# Reading a minibinder interface on the UPF0102 protein NOG11_13320

A tryptophan stands out from a leucine-rich helix of our target, the UPF0102 protein NOG11_13320 from Alphaproteobacteria. We follow a 66-residue minibinder that wraps around this helix and reaches a neighbouring strand. All structures and binding effects here are inferred by computation, not observed in experiments.

Target sequence: MPAPSRFARQKAEARGRLAELAAAWLLRLKGYRILAERFQAKGGEIDIVARKGGVLVFVEVKLRRDLETARLAVTDGNQRRIRSAADAWLARHERRADVPLRYDIAAVSPRGLRHIKDAFR

Starting binder: MSALLEILRVLKSGGSPREYRRVIDRYRDPPFDEDQERLRRFLLRNDDDDDNEYRSRELFRYFRRR

Computed backbone of the complex, before any changes:
């Protein structure tokens, strides 16, 4: 099983960072306040933590060739990991137990962007 | 040029990791300006559904009307 070259890994990493930056700007332009990027906790991580209108939004960023399969890109395992990190965020940063929550997908491709609100629970 | 549109342009055209990192560094926190404000208005007009798609050619066409 051949590993990708160092150049290929660096390129893939940089494209992933570009995708995350694009998603963050899409959200800012839509009125979201970015609270954190690449938030890591035991058991998981969240690409973007944001807030709009009193709703705390946890966003998974996916770099895709096309946008049609964006929902399918977040597996059950990924969802559990994201929820675990979200629990950690809430424990550290929220005083209220009843903050409204939302889990979104931001799909990024050369052909455009797709923002799926409330993509999973 | 809006940060979002420049990132999409670079993703479409491709590049080296160095070129990608340069774009990342340049647009990590750019100032909000007229181009960004115009794009913001476009995006907010097109944010009424739970699932919104913004195609690159429509975004670039919107800016080319300047």
């Amino acid at each position: 099983m051949p590993a990708p070259s160092r150049f290929a890994r660096q390129k893939a990493e940089a494209r992933g960072r570009l995708a995350e930056l694009a998603a963050a700007w899409l959200l800012r332009l839509k009125g979201y306040r970015i609270l954190a990027e690449r938030f890591q906790a035991k058991g998981g991580e969240i690409d973007i933590v944001a807030r709009k209108g009193g709703v705390l939004v946890f966003v998974e960023v996916k770099l895709r060739r096309d946008l049609e399969t964006a929902r399918l890109a977040v597996t059950d395992g990924n969802q559990r990991r994201i929820r675990s990190a979200a629990d950690a965020w809430l424990a550290r940063h929220e005083r209220r137990a009843d903050v409204p929550l939302r889990y979104d997908i931001a799909a990024v491709s050369p052909r455009g962007l797709r923002h799926i609100k409330d993509a999973f629970r | 040029m809006s940060a979002l549109l420049e990132i999409l342009r670079v993703l479409k055209s491709g590049g080296s990791p160095r070129e990608y990192r340069r774009v990342i560094d340049r647009y990590r926190d750019p100032p909000f300006d007229e181009d960004q404000e115009r794009l913001r208005r476009f995006l907010l007009r097109n944010d009424d559904d739970d699932d919104n798609e913004y195609r690159s050619r429509e975004l670039f066409r919107y800016f080319r009307r300047r």

The binder's first helix lays L4, I7 and L11 along the target helix, and its second adds P17, Y20 and I24. Binder A3 and P30 touch the tryptophan, target W25, while the third helix covers target L29 and K30. A short binder strand pairs with target L113 and H115.

Each step makes several swaps in the parent, the best design so far. Swaps always refer to binder residues.

## 1. I24D+R40Q+R55N

I24D+R40Q+R55N is likely a large setback. In binder helix 2, I24 rests against target R17 and L18, whereas aspartate finds no lasting partner. Binder Q40 hydrogen-bonds to the backbone of target L29, position 55 stays peripheral, and the pose shifts. Putting a charge beside a leucine is a plausible cause, though the swaps are not tested separately. We keep the starting design.

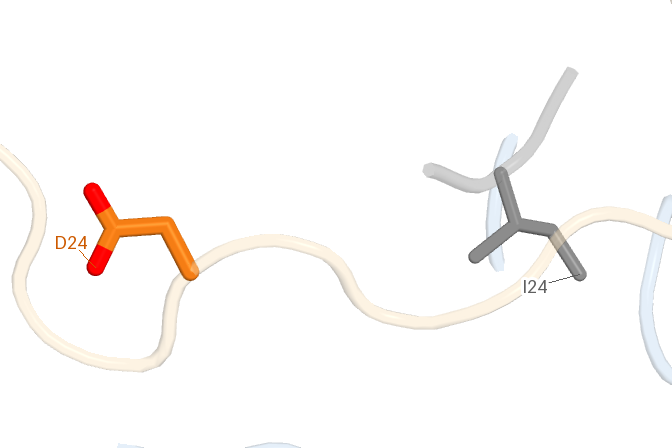
I24D, with the old binder laid onto the new pose, the old side chain gray and the new orange; target residues, blue in close-ups, are too distant to draw. Dashes in these pictures mark polar contacts in a single prediction; a bond that most other predictions lack is treated as absent in the text.

## 2. L44K+N52Q

The predicted annotation for L44K+N52Q is affinity-reducing. Binder position 44, in helix 3, still touches target K30, and strand position 52 keeps its backbone bond to target H115. Binder Y54 gains packing against target K30, while binder S56 loses its bond to target P110. One lysine facing another may be unfavourable, but the contacts barely explain the drop. Neither swap is kept.

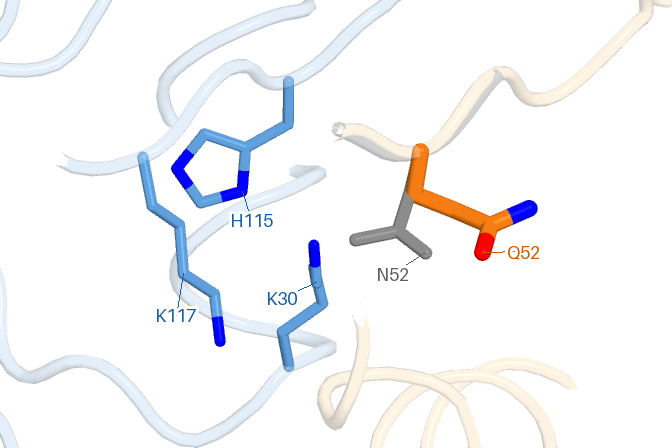
N52Q with target K30, H115 and K117.

## 3. I7S+L11W+R55V

If you make I7S+L11W+R55V, predicted binding falls sharply. In the parent, I7 covers target L18, L21 and A22, and binder L11 also meets target L18. The variant cannot be placed reliably, so we have no new contacts to read. Serine may offer too little hydrophobic surface, and tryptophan too much bulk. The parent stands.

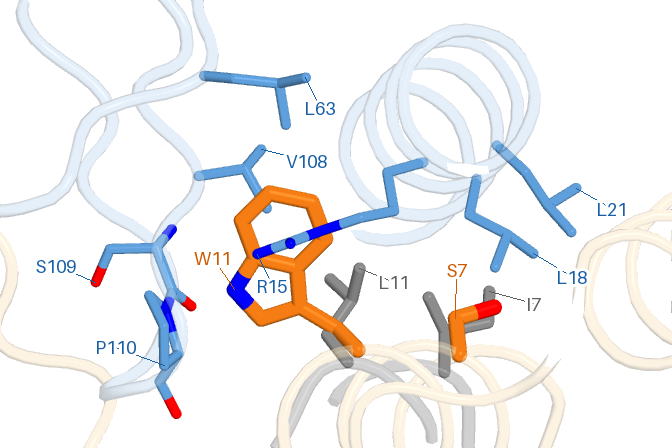
L11W and I7S with target residues including R15, L18, L21 and L63.

## 4. Q36L+R40V

For binding to the target, Q36L+R40V is predicted to be highly detrimental. Both positions lie in binder helix 3, where Q36 grazes target W25 and L29, and binder R40 leans on that same leucine. Hydrophobic replacements might seem suitable, yet no dependable binding arrangement emerges. Valine's poor fit to helices could contribute, but the cause is unresolved. We discard both.

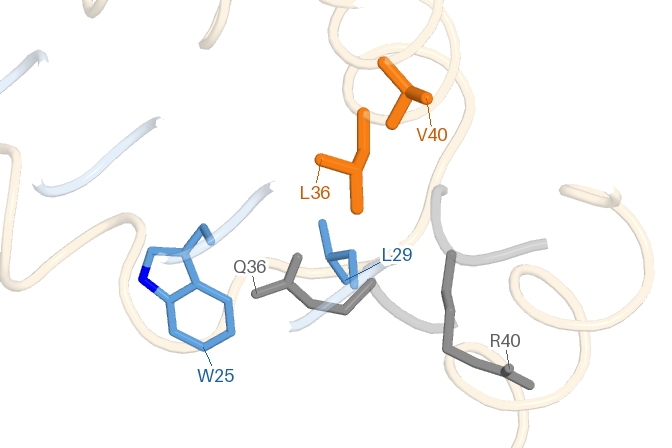
R40V and Q36L, laid onto the earlier design's pose, with target W25 and L29.

## 5. Q36D+R40Q

Q36D+R40Q is likely an improvement. Binder Q40 preserves the packing against target L29 and adds a hydrogen bond to its backbone. Binder D36 remains marginal, while binder L4 gains contact with target W25.

Glutamine may suit this spot because its amide can bond to the backbone without bringing positive charge near target K30. We cannot divide the credit, but R40Q now looks an unlikely cause of the loss in step 1. This variant becomes the parent.

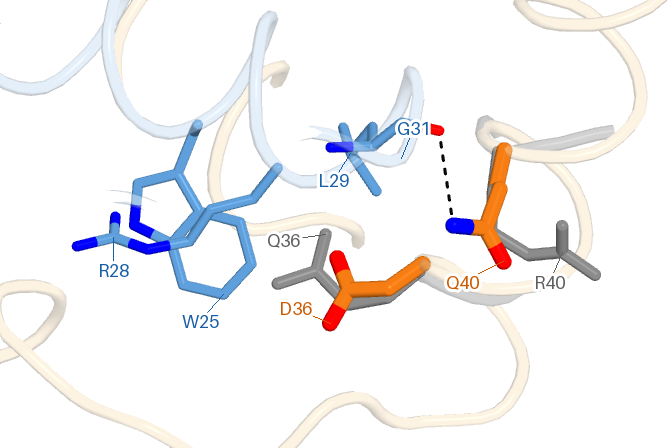
R40Q and Q36D with target W25, R28, L29 and G31.

## 6. Y20V+R55P

Y20V+R55P is annotated as affinity-neutral in the prediction. Binder Y20 spans target K11, A14, R15 and L18, of which valine retains A14 and L18. Binder helix 2 loses other contacts too, but binder L11 picks up target R15, L63 and S109, perhaps compensating. Position 55 of the binder remains on the fringe. The parent is unchanged.

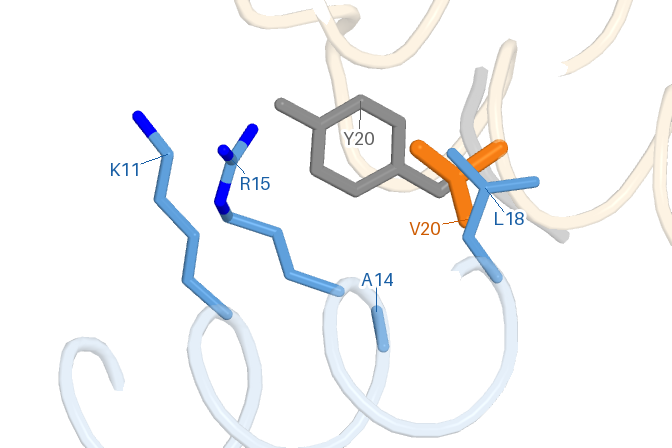
Y20V with target K11, A14, R15 and L18.

## 7. E53I+S56F

If you make E53I+S56F, modelled binding stays put. Binder strand position 53 trades target L67 for R114. At the start of binder helix 4, phenylalanine gives up serine's side-chain hydrogen bonds to the backbone of target P110, R111 and G112. Packing and backbone pairing with target R111 survive, which may be enough. We carry neither swap forward.

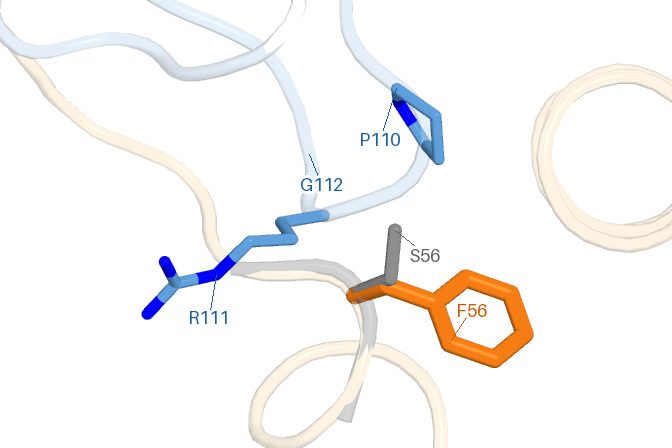
S56F with target P110, R111 and G112.

## 8. A3W+L44W+D51L

For predicted binding, A3W+L44W+D51L is strongly detrimental. Binder W3 reaches target L29 as well as W25, and binder W44 adds hydrogen bonds to the backbone of target L29 and K30. Binder L51 touches target R114 but forfeits the salt bridges to it and to target R71.

The bulky rings may be hard to accommodate, although no swap is isolated. Notice that added contacts need not mean a better design. We retain the parent.

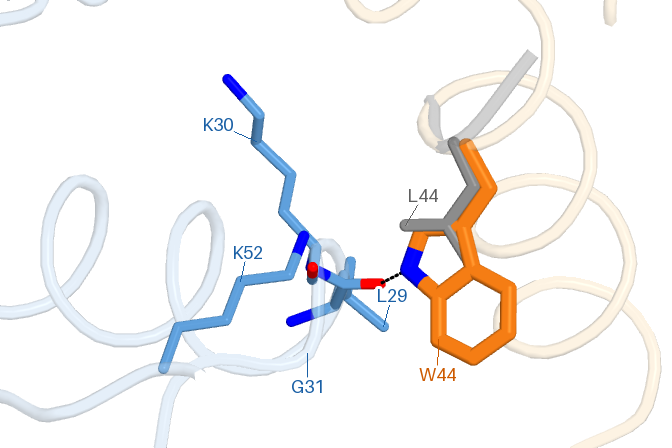
L44W with target L29, K30, G31 and K52.

## 9. D50N+S56N

D50N+S56N is likely a wash. Binder loop position 50 keeps its backbone bond to target K117 and now also rests against it. Binder N56 holds on to target P110 and R111, though serine's side-chain bonds to target R111 and G112 disappear. Backbone pairing persists at both positions, which may explain the tolerance. The parent stays.

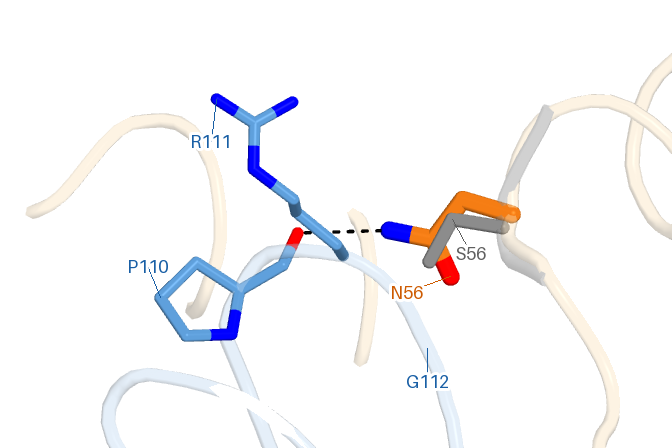
S56N with target P110, R111 and G112.

## 10. A3R+D47N+Y54E

The computed annotation for A3R+D47N+Y54E is strongly affinity-reducing. Binder Y54 lies against target L26 and K30, hydrogen-bonds to that lysine and pairs with the backbone of target L113. Glutamate sustains none of this. Binder N47 loses the salt bridges to target K30 and K117, while binder R3 still touches target W25.

Backbone bonds from binder D50 and N52 also vanish, suggesting that the tyrosine helps seat the whole strand, although the other swaps may contribute. All three are dropped.

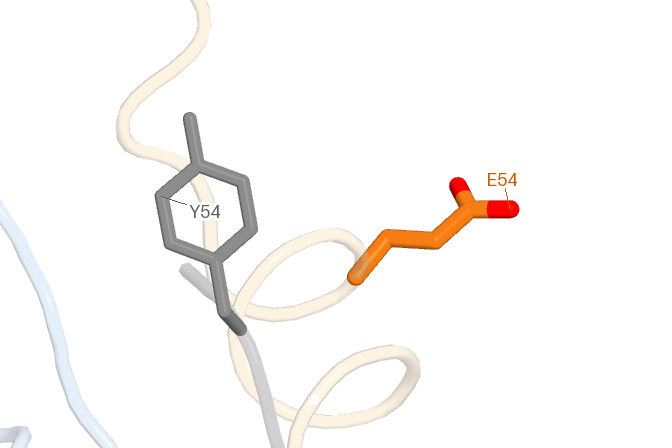
Y54E, with the old binder laid onto the new pose and no target residue near enough to draw.

## 11. L8F+L11E+R28F

If you make L8F+L11E+R28F, expected binding goes down steeply. In the parent, L8 meets target L113, binder L11 meets target L18, and binder R28 hardly reaches the interface. The variant has no trustworthy placement. As in step 3, a large loss accompanies changes to the hydrophobic face of binder helix 1, so that face may be sensitive to size and polarity. We keep the parent.

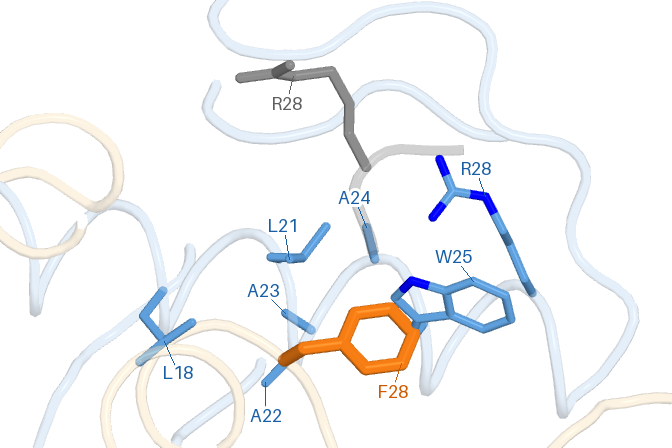
R28F, laid onto the earlier design's pose, with target residues including L21, W25 and the target's own R28.

## 12. Y20I+F32W

For binding to the target, Y20I+F32W is predicted to be neutral. Like valine in step 6, binder I20 keeps target A14 and L18 while releasing K11 and R15. In a binder loop, W32 adds target R28 to the existing contacts with W25 and L29. Position 20 seems able to manage with a smaller hydrophobic side chain. Neither swap is adopted.

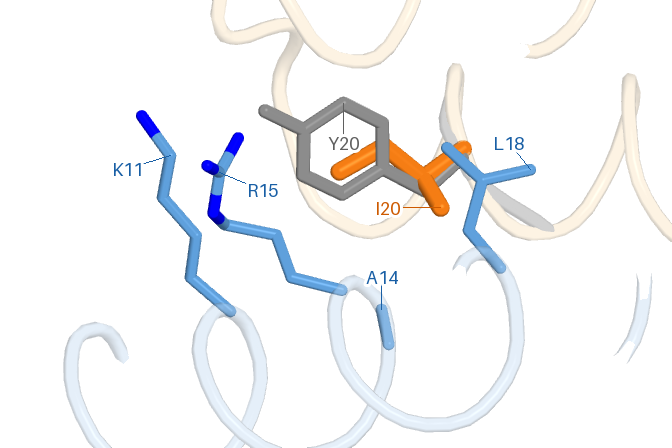
Y20I with target K11, A14, R15 and L18.

## 13. I7V+P17N+D36N

I7V+P17N+D36N is likely a setback. Binder V7 keeps isoleucine's partners, but binder N17 lets go of target F7 and Q10. Binder N36 settles against target L29. Elsewhere, binder L4 loses target W25 and L26, and binder V10 loses target L18. Looser packing along the target helix is a reasonable reading, without singling out one swap. The parent remains.

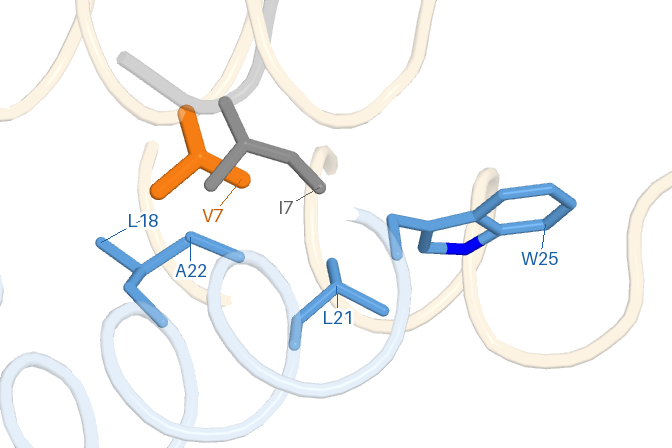
I7V with target L18, L21, A22 and W25.

## 14. A3S+D36N+S56T

The prediction marks A3S+D36N+S56T as affinity-neutral. Binder S3 touches target W25 as alanine does, and binder N36 makes firmer contact with target W25 and L29. Threonine retains a hydroxyl at binder position 56 and reproduces the bonds to target P110, R111 and G112. These conservative swaps seem to leave the interface much as it is, and we do not keep them.

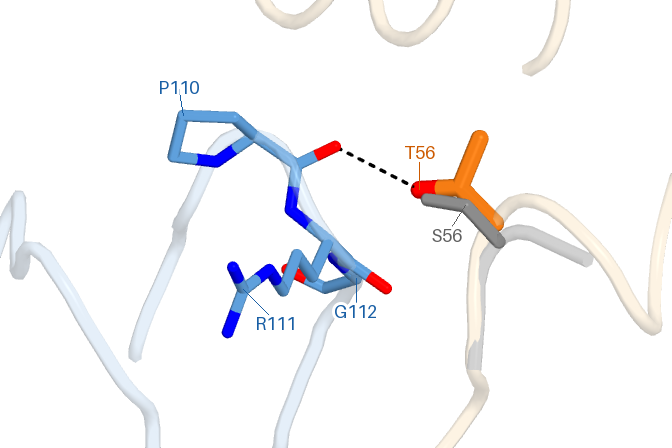
S56T with target P110, R111 and G112.

## 15. P30A+E53I+S56T

If you make P30A+E53I+S56T, predicted binding goes up. Binder A30 stays against target W25 and gains a hydrogen bond from its backbone to target R28. Binder position 53 switches from target L67 to R114, and binder T56 preserves serine's bonds.

Removing proline's ring may let the loop adjust. E53I and S56T have each appeared in a neutral step, which hints at P30A, but the gain could need the combination. All three enter the new parent.

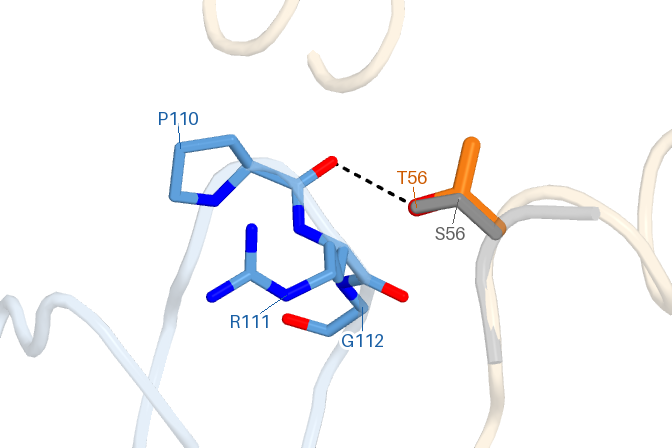
S56T beside target P110, R111 and G112.

## 16. I7P+L8H+D49E

For modelled binding, I7P+L8H+D49E is severely detrimental. Binder I7 contacts target L18, L21, A22 and W25, of which proline keeps only L21. Binder position 8 leaves target L113 for G112, while position 49 still only skims target K117. Binder A30 and D36 also lose target W25. A proline well inside helix 1 may distort it, and histidine probably replaces leucine's hydrophobic surface poorly. The parent stands.

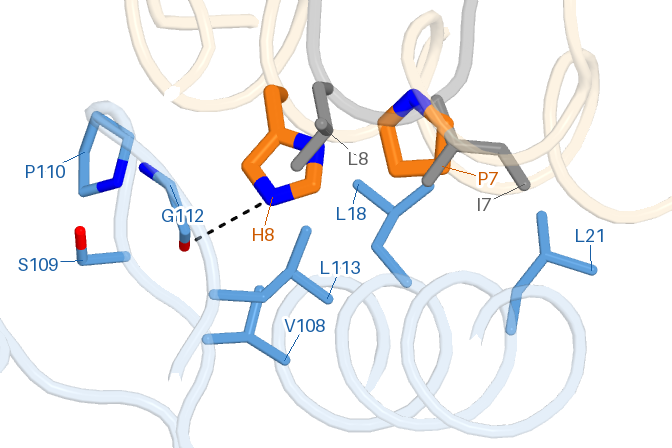
I7P and L8H with target residues including L18, L21, G112 and L113.

## 17. L4P+G15Q

L4P+G15Q is likely a wash. Binder P4 retains target W25 and L29 but releases A22, L26 and L113. Binder loop position 15 loses its backbone bond to target K11. New contacts from binder L8 and L11 may compensate. Compare step 16: proline is generally easier to accommodate near the start of a helix than farther in. We leave the parent as it is.

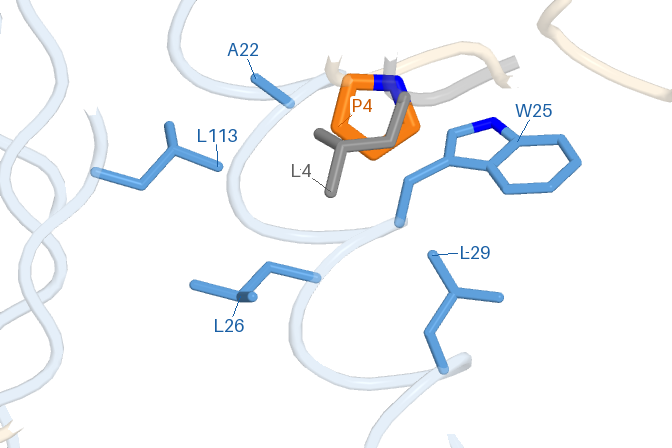
L4P with target A22, W25, L26, L29 and L113.

## 18. D47A+D51H+T56Y

The predicted annotation for D47A+D51H+T56Y is affinity-neutral. Binder D47 forms salt bridges with target K30, K52 and K117, and binder D51 with target R71 and R114. Neither replacement holds a steady contact. Binder Y56 keeps only the backbone bond to target R111.

The contacts alone do not explain this tolerance. Surface salt bridges may contribute little here because water competes for their charges. These swaps are not kept.

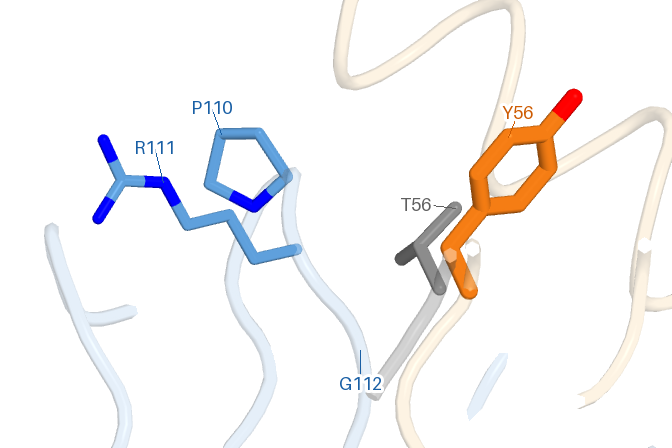
T56Y with target P110, R111 and G112.

## The resulting design

The best design overall comes from step 15 and carries P30A+Q36D+R40Q+E53I+S56T. It is predicted to bind far better than the start, with a confidently modelled interface.

Final binder: MSALLEILRVLKSGGSPREYRRVIDRYRDAPFDEDDERLQRFLLRNDDDDDNIYRTRELFRYFRRR

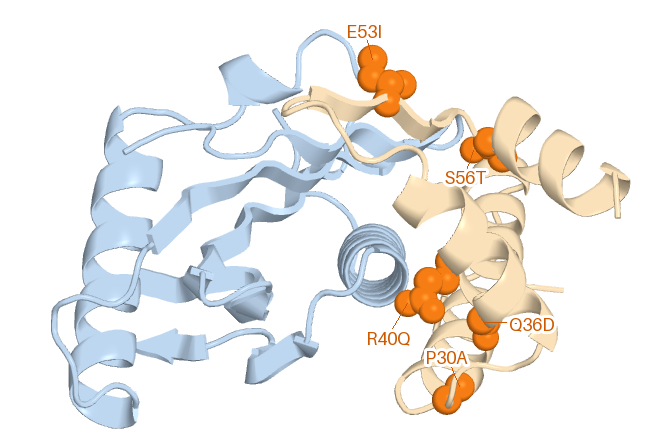
The whole final complex, with the target pale blue, the binder pale orange and side chains that differ from the start as orange spheres.

## What this target wants from a binder

The predictions favour hydrophobic cover over target L18, L21, A22, W25, L26, L29 and L113. Binder I7, L8, L11 and I24 appear to carry much of it, and medium-sized aliphatic side chains are the safest choice there. They also favour keeping binder L44 beside target K30, and binder Y54 on a strand paired with the target backbone. Every variant that changes one of these positions fares worse, though always with other swaps alongside.

Around target W25 to L29, the favoured binder has alanine at 30 and aspartate at 36, with a glutamine at 40 that bonds to the target backbone. Isoleucine at 53 and threonine at 56 accompany that alanine. Binder position 56 accepts varied side chains while its backbone bond to target R111 persists, position 20 accepts smaller hydrophobic ones, and the salt bridges from 47 and 51 appear dispensable.

The predictions argue against polar or charged residues on the binder's hydrophobic face, proline deep in helix 1, and large rings at positions 8, 11 or 44. They also disfavour pairing leucine at 36 with valine at 40, so extra hydrophobic surface alone is no assurance of a better fit.